The target is the PadR family transcriptional regulator (regulatory protein PadR) from Actinomycetes.

Target sequence: MDSDRRAQWLRGVLAPCVLALLARRESYGYELARELAAAGLGEIPGGTLYPLLLRLERDHLVESVWREGTTGPARKYYRATTAGRRALRELTADWEVFSRGVASILGKGQA

Starting binder sequence: MTKKEIYKKILKAAKKAVKKNPDLELKAGPDTEDPENLFLVIFNHKTHNEYILGDGGFRGIEVDSSNLKEVIEFIKKL

Backbone model:
């Protein structure tokens, strides 16, 4: 996929994707980047991912804790809050409707 | 001291640390959604330590002129 097209499409859905990953278990930035790439979303620029995490925290959809590394690596871990999980459910439902609409229209162009 | 001046000093130290330690990777620059917001991340591929400078400070502590020297000395030793 063209990298410019991928970036355009991701602008609308990257926040729900990151939130979904953090709702399943707590994680940190580098691991999130690897999970997103493994899902086929390509390499997410650091100037996109890390500021997004900070905005999600500012908006109280995720929370974080610094772990100094006494029993493992030193990292800032994020996890979804109750508000974040609620927002994720709403975003997921909206995406289900929206994506079916897009797929329906694109399918008509192939007919 | 402004947040931008603090960021620049930390970035300088981080660039030097990466040159000295091949295990480190530095990602830094403007937020793609708001160019006035600057981010900086140092990741160690060997230990998997990840250090972020952002709204929550550095290592969970707000960075200002009173502790900047300690932050820079920490980064130099990574």
């Amino acid at each position: 996929m063209d990298s410019d097209r991928r970036a355009q499409w991701l602008r609308g859905v990257l926040a729900p994707c990151v939130l979904a990953l953090l709702a399943r278990r707590e994680s940190y930035g580098y691991e999130l980047a690897r999970e997103l790439a493994a899902a086929g979303l390509g390499e997410i620029p650091g100037g996109t991912l890390y500021p997004l995490l900070l905005r999600l925290e500012r908006d109280h959809l995720v929370e974080s804790v610094w772990r100094e590394g006494t029993t493992g690596p030193a990292r800032k871990y994020y996890r979804a809050t109750t508000a974040g999980r609620r927002a994720l459910r709403e975003l997921t439902a909206d995406w289900e409707v929206f994506s079916r609409g897009v797929a329906s229209i694109l399918g008509k162009g192939q007919a | 001291m402004t947040k931008k001046e603090i960021y620049k000093k930390i970035l300088k130290a981080a660039k030097k640390a990466v040159k000295k330690n091949p295990d480190l990777e530095l990602k830094a620059g403007p937020d793609t959604e708001d160019p006035e917001n600057l981010f900086l991340v140092i990741f160690n591929h060997k230990t998997h330590n990840e250090y972020i400078l952002g709204d929550g400070g550095f290592r969970g502590i707000e960075v200002d002129s009173s502790n900047l020297k300690e932050v820079i000395e920490f980064i130099k030793k990574l």

All structures and binding outcomes here are predictions from modeled complexes, not measurements.

Binder loop residue T32 hydrogen-bonds to target G47 and T48, while binder D55 only grazes target L54. Should a variant with T32S and D55E be considered a downgrade?

Result: No, a predicted upgrade, and it becomes the current lead. S32 makes no lasting contact, but E55 lies against target E57 and R58 and forms a backbone hydrogen bond with K76. Glutamate's extra reach may help, though the replacements arrive together.

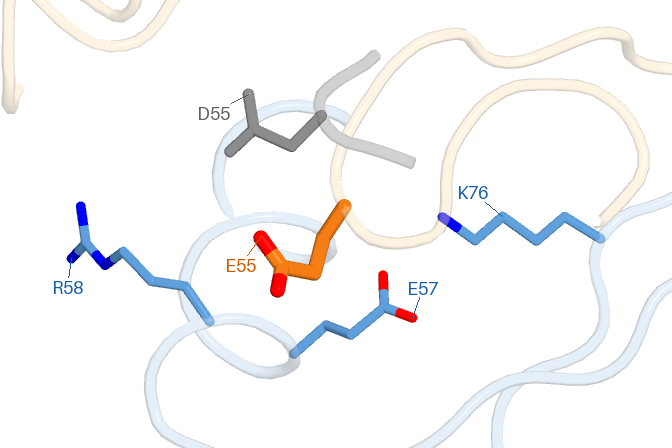
Binder D55E near target E57, R58 and K76, with the old side chain gray, the new one orange and target residues blue. Throughout, dashed lines are the polar contacts of just the one model drawn; a bond that most other predictions lack is treated as absent in the text.

Binder R59, in a loop, rests against target W66. What is R59V likely to do to binding?

Result: Likely diminish it, so the current lead stays. Valine still touches W66, but binder residues 49 to 51 lose their contacts with target A74. Arginine's length may help position that strand.

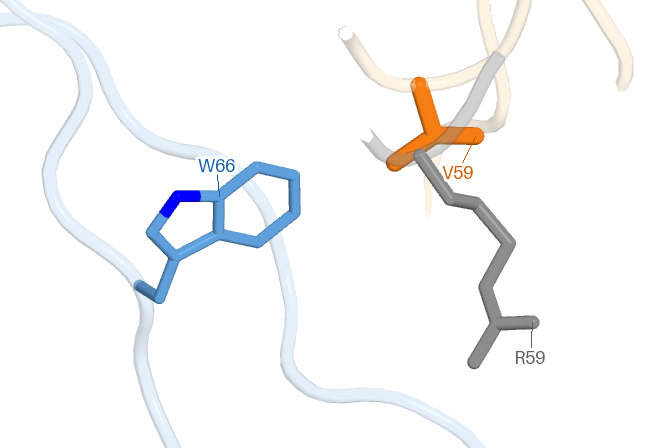
R59V beside target W66, with the old binder laid onto the new pose.

Binder E50, in the third strand, packs against target Y28, G29 and Y50, and hydrogen-bonds to Y50 and the backbones of G29, Y30 and A74. Is E50V, together with R59E beside target W66, tolerated without loss of affinity?

Result: No, predicted affinity falls sharply, and no reliable bound arrangement emerges. Valine cannot make glutamate's side-chain hydrogen bonds, although the charge reversal at 59 may also contribute.

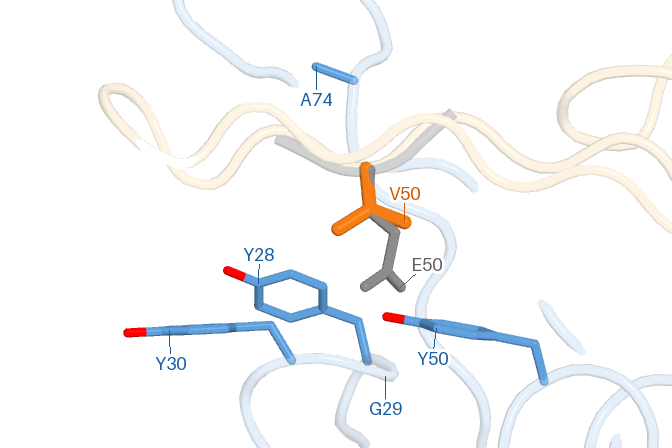
E50V with target Y28, G29, Y30, Y50 and A74, the variant laid onto the earlier design's pose.

Next along that strand, binder Y51 lies against target A74. Would Y51L be a gain or a loss for binding?

Result: A large predicted loss. Leucine makes no consistent contact, the binder shifts, and its E50 loses the backbone hydrogen bond to target A74. Tyrosine's broad ring may keep the strand seated.

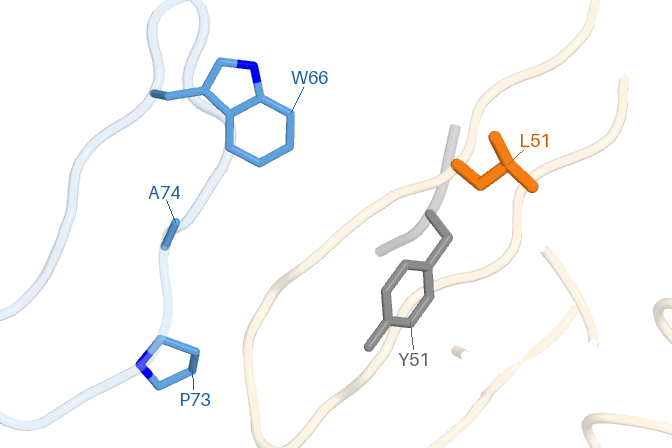
Y51L near target W66, P73 and A74.

Binder loop residue D34 forms a salt bridge with target R58. Does D34W strengthen the binder's hold?

Result: No, predicted binding gets much weaker. Tryptophan leans on target R55 instead, while binder E33 and E55 lose touch with target R55 and R58, respectively. This arginine-bearing helix seems to prefer a negative charge to an aromatic ring here.

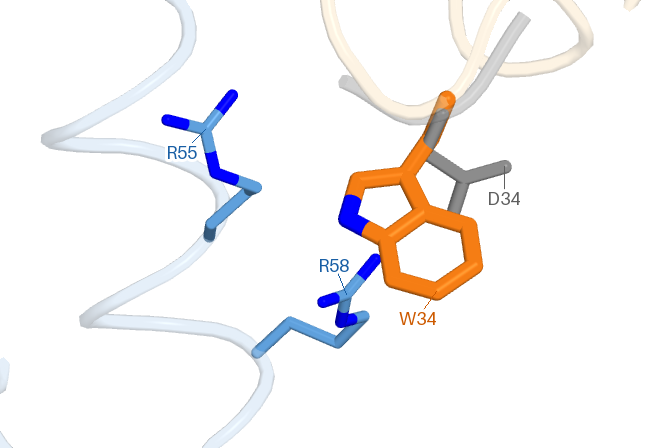
D34W near target R55 and R58.

Binder E50 bonds to the target backbone at G29 and Y30, and binder Y51 touches target A74. How would E50S with Y51T change engagement?

Result: It greatly weakens predicted engagement, leaving no dependable model of the complex. Both new side chains can hydrogen-bond, but they are probably too short to stand in for the originals.

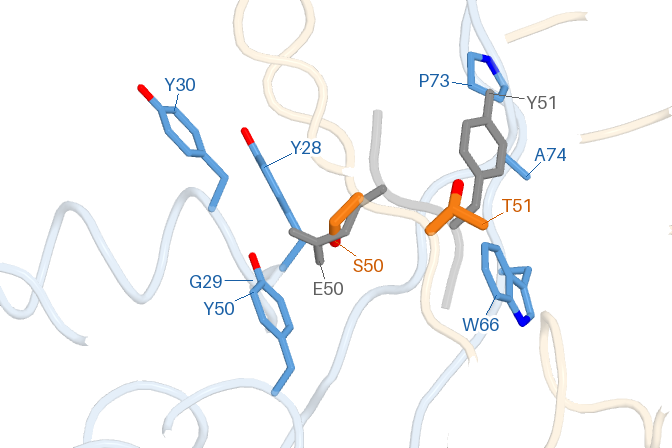
E50S and Y51T with target Y28, G29, Y30, Y50, W66, P73 and A74.

Binder H48 brushes target Y28 and R75, and binder E55 contacts target E57, R58 and K76. Is H48G with E55D a downgrade from the current lead?

Result: Yes, a predicted downgrade. G48 makes a backbone hydrogen bond with target R75, but D55 merely skims target L54. Shortening the acid plausibly costs binding, though glycine's share is unknown.

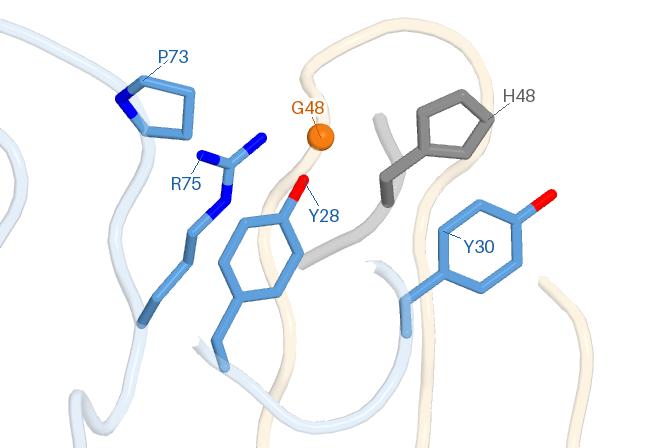
H48G near target Y28, Y30, P73 and R75.

Binder loop residue E33 packs against target R55. What is E33D likely to do when paired with H48G, near target Y28 and R75?

Result: Likely diminish binding greatly. D33 forms salt bridges with target R11 and R55, and G48 again bonds to target R75, yet binder residues 49 to 51 let go of target A74. The new charge pairs apparently cannot compensate, and neither replacement can be singled out.

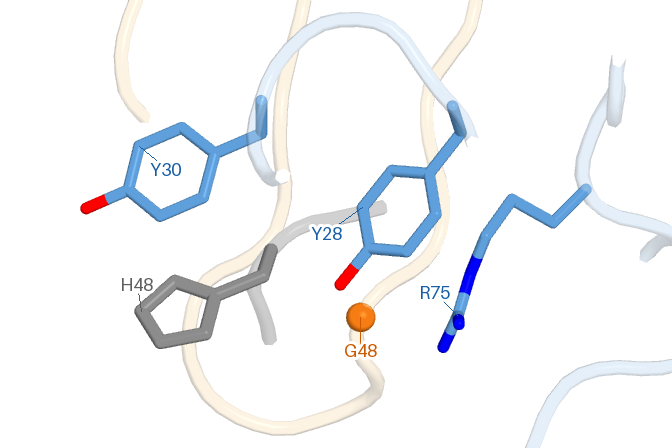
H48G near target Y28, Y30 and R75.

Return to binder Y51, against target A74. Is Y51I tolerated without loss of affinity?

Result: No, much of the predicted affinity is lost. As with leucine, the contact with target A74 disappears, along with binder E50's backbone bond to it. Hydrophobicity alone appears insufficient, suggesting that tyrosine's size or shape matters.

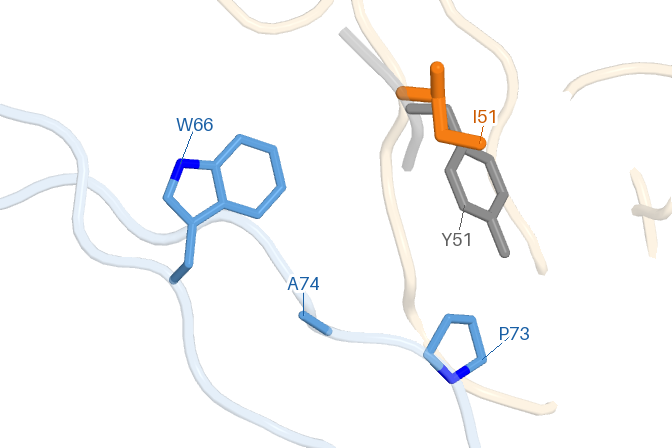
Y51I near target W66, P73 and A74.

Binder F43, in the second strand, touches target Y30, whose backbone bonds to binder E50. Would F43V with E50L be a gain or a loss?

Result: A large predicted loss, with no credible placement of the binder. An aromatic contact and a hydrogen-bonding carboxylate are removed together. Every variant lacking E50 has fared this way, which implicates it, though each carries another replacement.

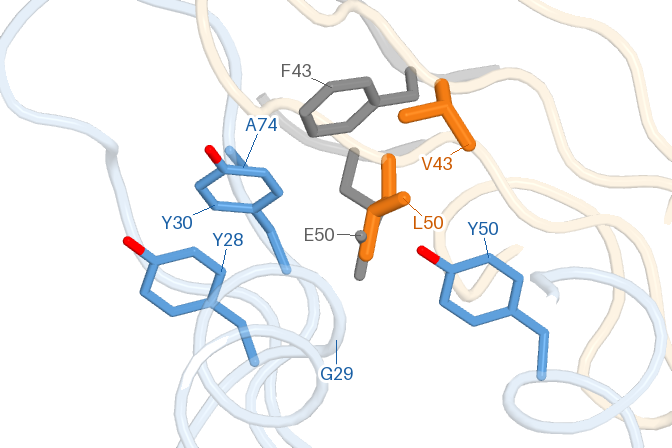
E50L and F43V with target Y28, G29, Y30, Y50 and A74.

Binder loop residue F39 sits against target G47 and P51. Does F39W strengthen the binder's hold?

Result: Yes, it strengthens predicted binding, and this variant becomes the current lead. Tryptophan keeps those contacts and extends to target Y50 and L54. Nearby, binder K27 meets target Y50, binder I52 meets target L54, and binder N37 hydrogen-bonds to the backbone of target P51. The larger ring probably covers this nonpolar helix surface more fully.

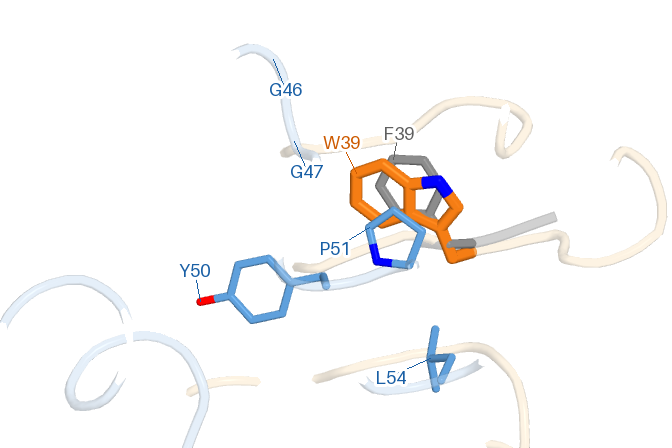
F39W with target G46, G47, Y50, P51 and L54.

Binder strand residue I52 now contacts target Y50, L54 and K76, while binder R59 rests on target W66. How would I52V with R59I change engagement?

Result: It greatly weakens predicted engagement. V52 no longer reaches target K76, and although I59 still touches W66, the binder moves and its D34 loses the salt bridge to target R58. Either shortened side chain could be responsible.

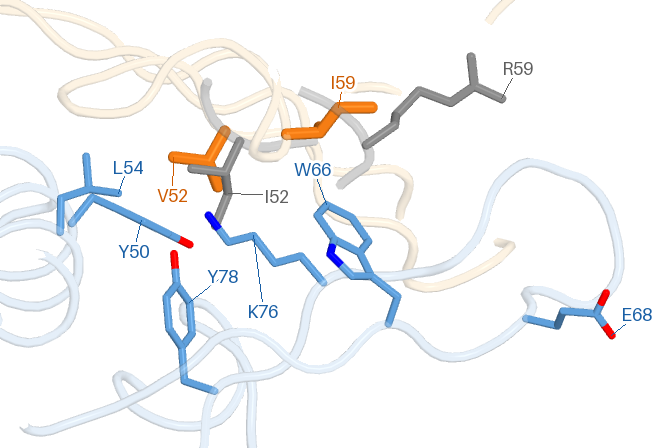
I52V and R59I with target Y50, L54, W66, E68, K76 and Y78.

Binder N49, in the third strand, touches target A74. Should N49W be considered a downgrade?

Result: Yes, a severe predicted downgrade, with no trustworthy binding geometry. Tryptophan may be too bulky beside this target loop, but there are no modeled contacts to confirm that.

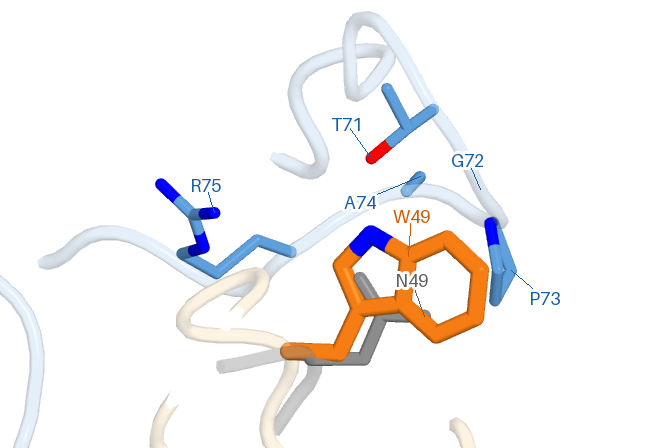
N49W near target T71, G72, P73, A74 and R75.

Binder R59 still lies against target W66. What is R59V likely to do now that the binder carries W39?

Result: Likely diminish binding greatly. Valine keeps touching W66, but the binder shifts, and its D31 and D34 lose contacts with target R55 and R58. These changes resemble those seen with I52V and R59I, suggesting that arginine helps set the binder's orientation.

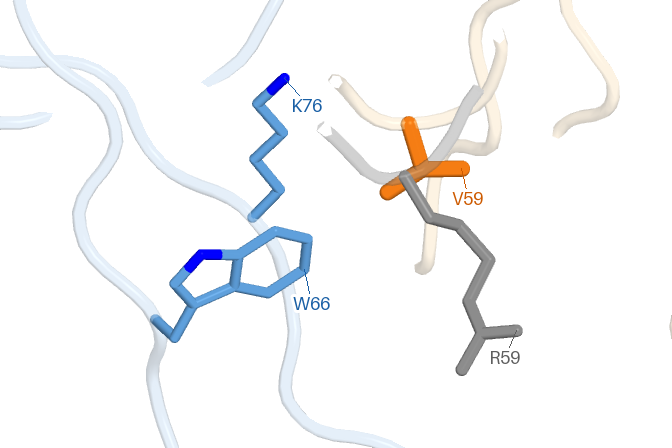
R59V near target W66 and K76, with the old binder laid onto the new pose.

Binder loop residue G56 makes only glancing contact with target K76. Is G56R tolerated without loss of affinity?

Result: No, predicted affinity drops steeply. Arginine gains a salt bridge with target E57, but hydrogen bonds from binder N37 to target P51 and from binder E50 to target A74 vanish. The loop may need glycine's compactness or flexibility.

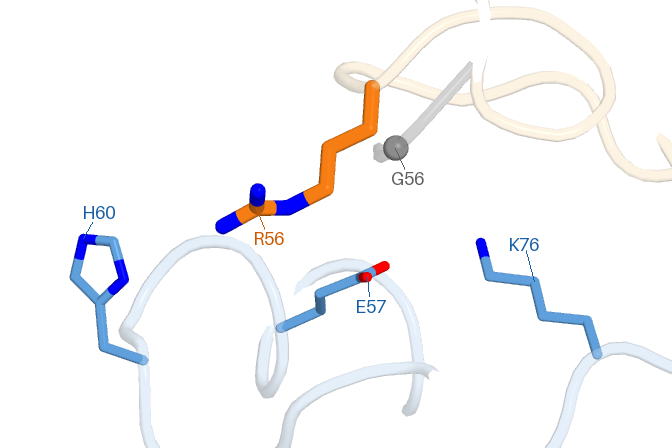
G56R near target E57, H60 and K76.

Binder E55 contacts target L54, E57, R58 and K76. Would E55W, combined with R59V at target W66, be a gain or a loss?

Result: A large predicted loss. W55 lies on target L54 and R55, giving up the bond to K76, while V59 stays on W66. Since R59V alone is already costly, tryptophan's own effect is unclear.

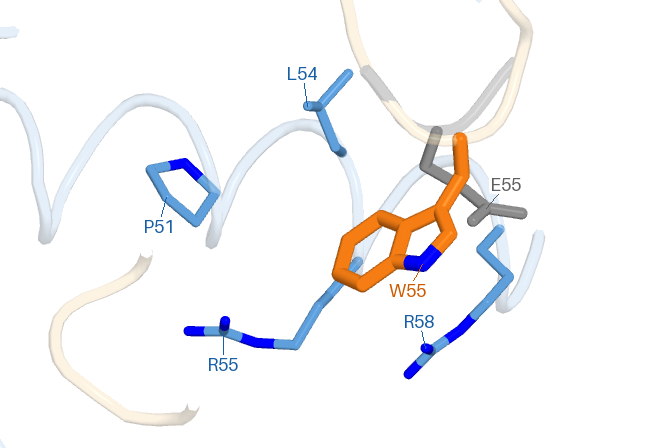
E55W with target P51, L54, R55 and R58, the old binder laid onto the new pose.

Take binder E55 by itself, with its packing against target L54, E57 and R58 and its backbone bond to K76. Does E55A strengthen the binder's hold?

Result: No, predicted binding gets much weaker. Alanine scarcely reaches target L54, the binder shifts, and binder D34 loses its salt bridge. Together with the aspartate and tryptophan variants, this suggests that a long acidic side chain suits the site beside target R58.

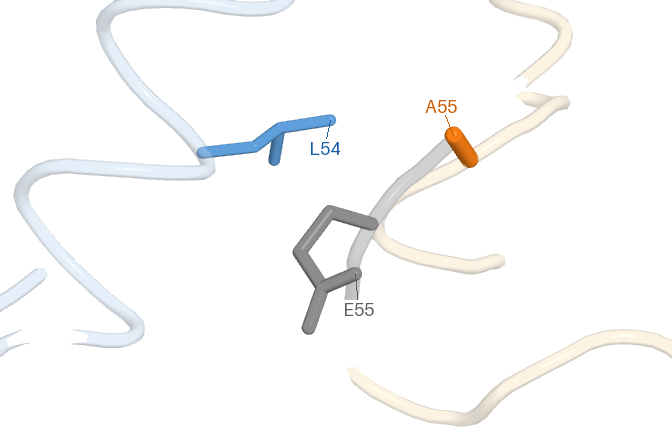
E55A near target L54, with the old binder laid onto the new pose.

The best design overall carries T32S, D55E and F39W, and is predicted to bind far better than the starting binder.

Final binder sequence: MTKKEIYKKILKAAKKAVKKNPDLELKAGPDSEDPENLWLVIFNHKTHNEYILGEGGFRGIEVDSSNLKEVIEFIKKL

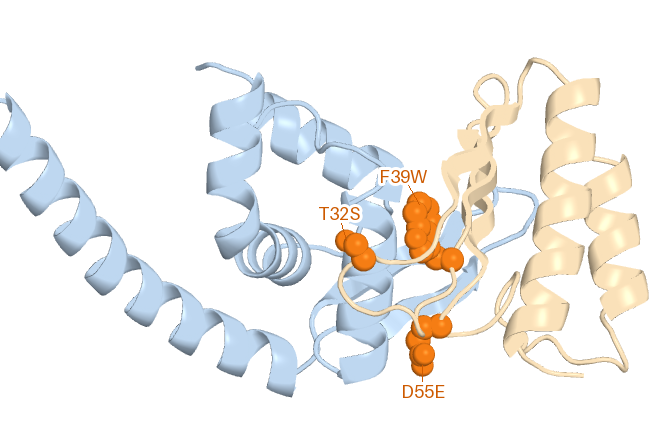
The final complex, with the target pale blue, the binder pale orange and side chains that differ from the start as orange spheres.

The predictions favor a binder strand seated against target A74, with glutamate at binder position 50 bonding to target G29, Y30 and Y50, tyrosine at 51 and a modest side chain at 49. They favor tryptophan at binder position 39, covering target Y50, P51 and L54, with I52 alongside. Target R55 and R58 are best met by the binder's acidic D31, E33, D34 and E55, and target W66 by a long arginine at binder position 59.

They disfavor leucine or isoleucine at binder position 51, valine at 59, shorter side chains at 55, tryptophan at 34 or 49, and arginine at 56. Removing E50 also looks risky, and a new salt bridge is no predicted bargain when the binder loses its backbone bond to target A74.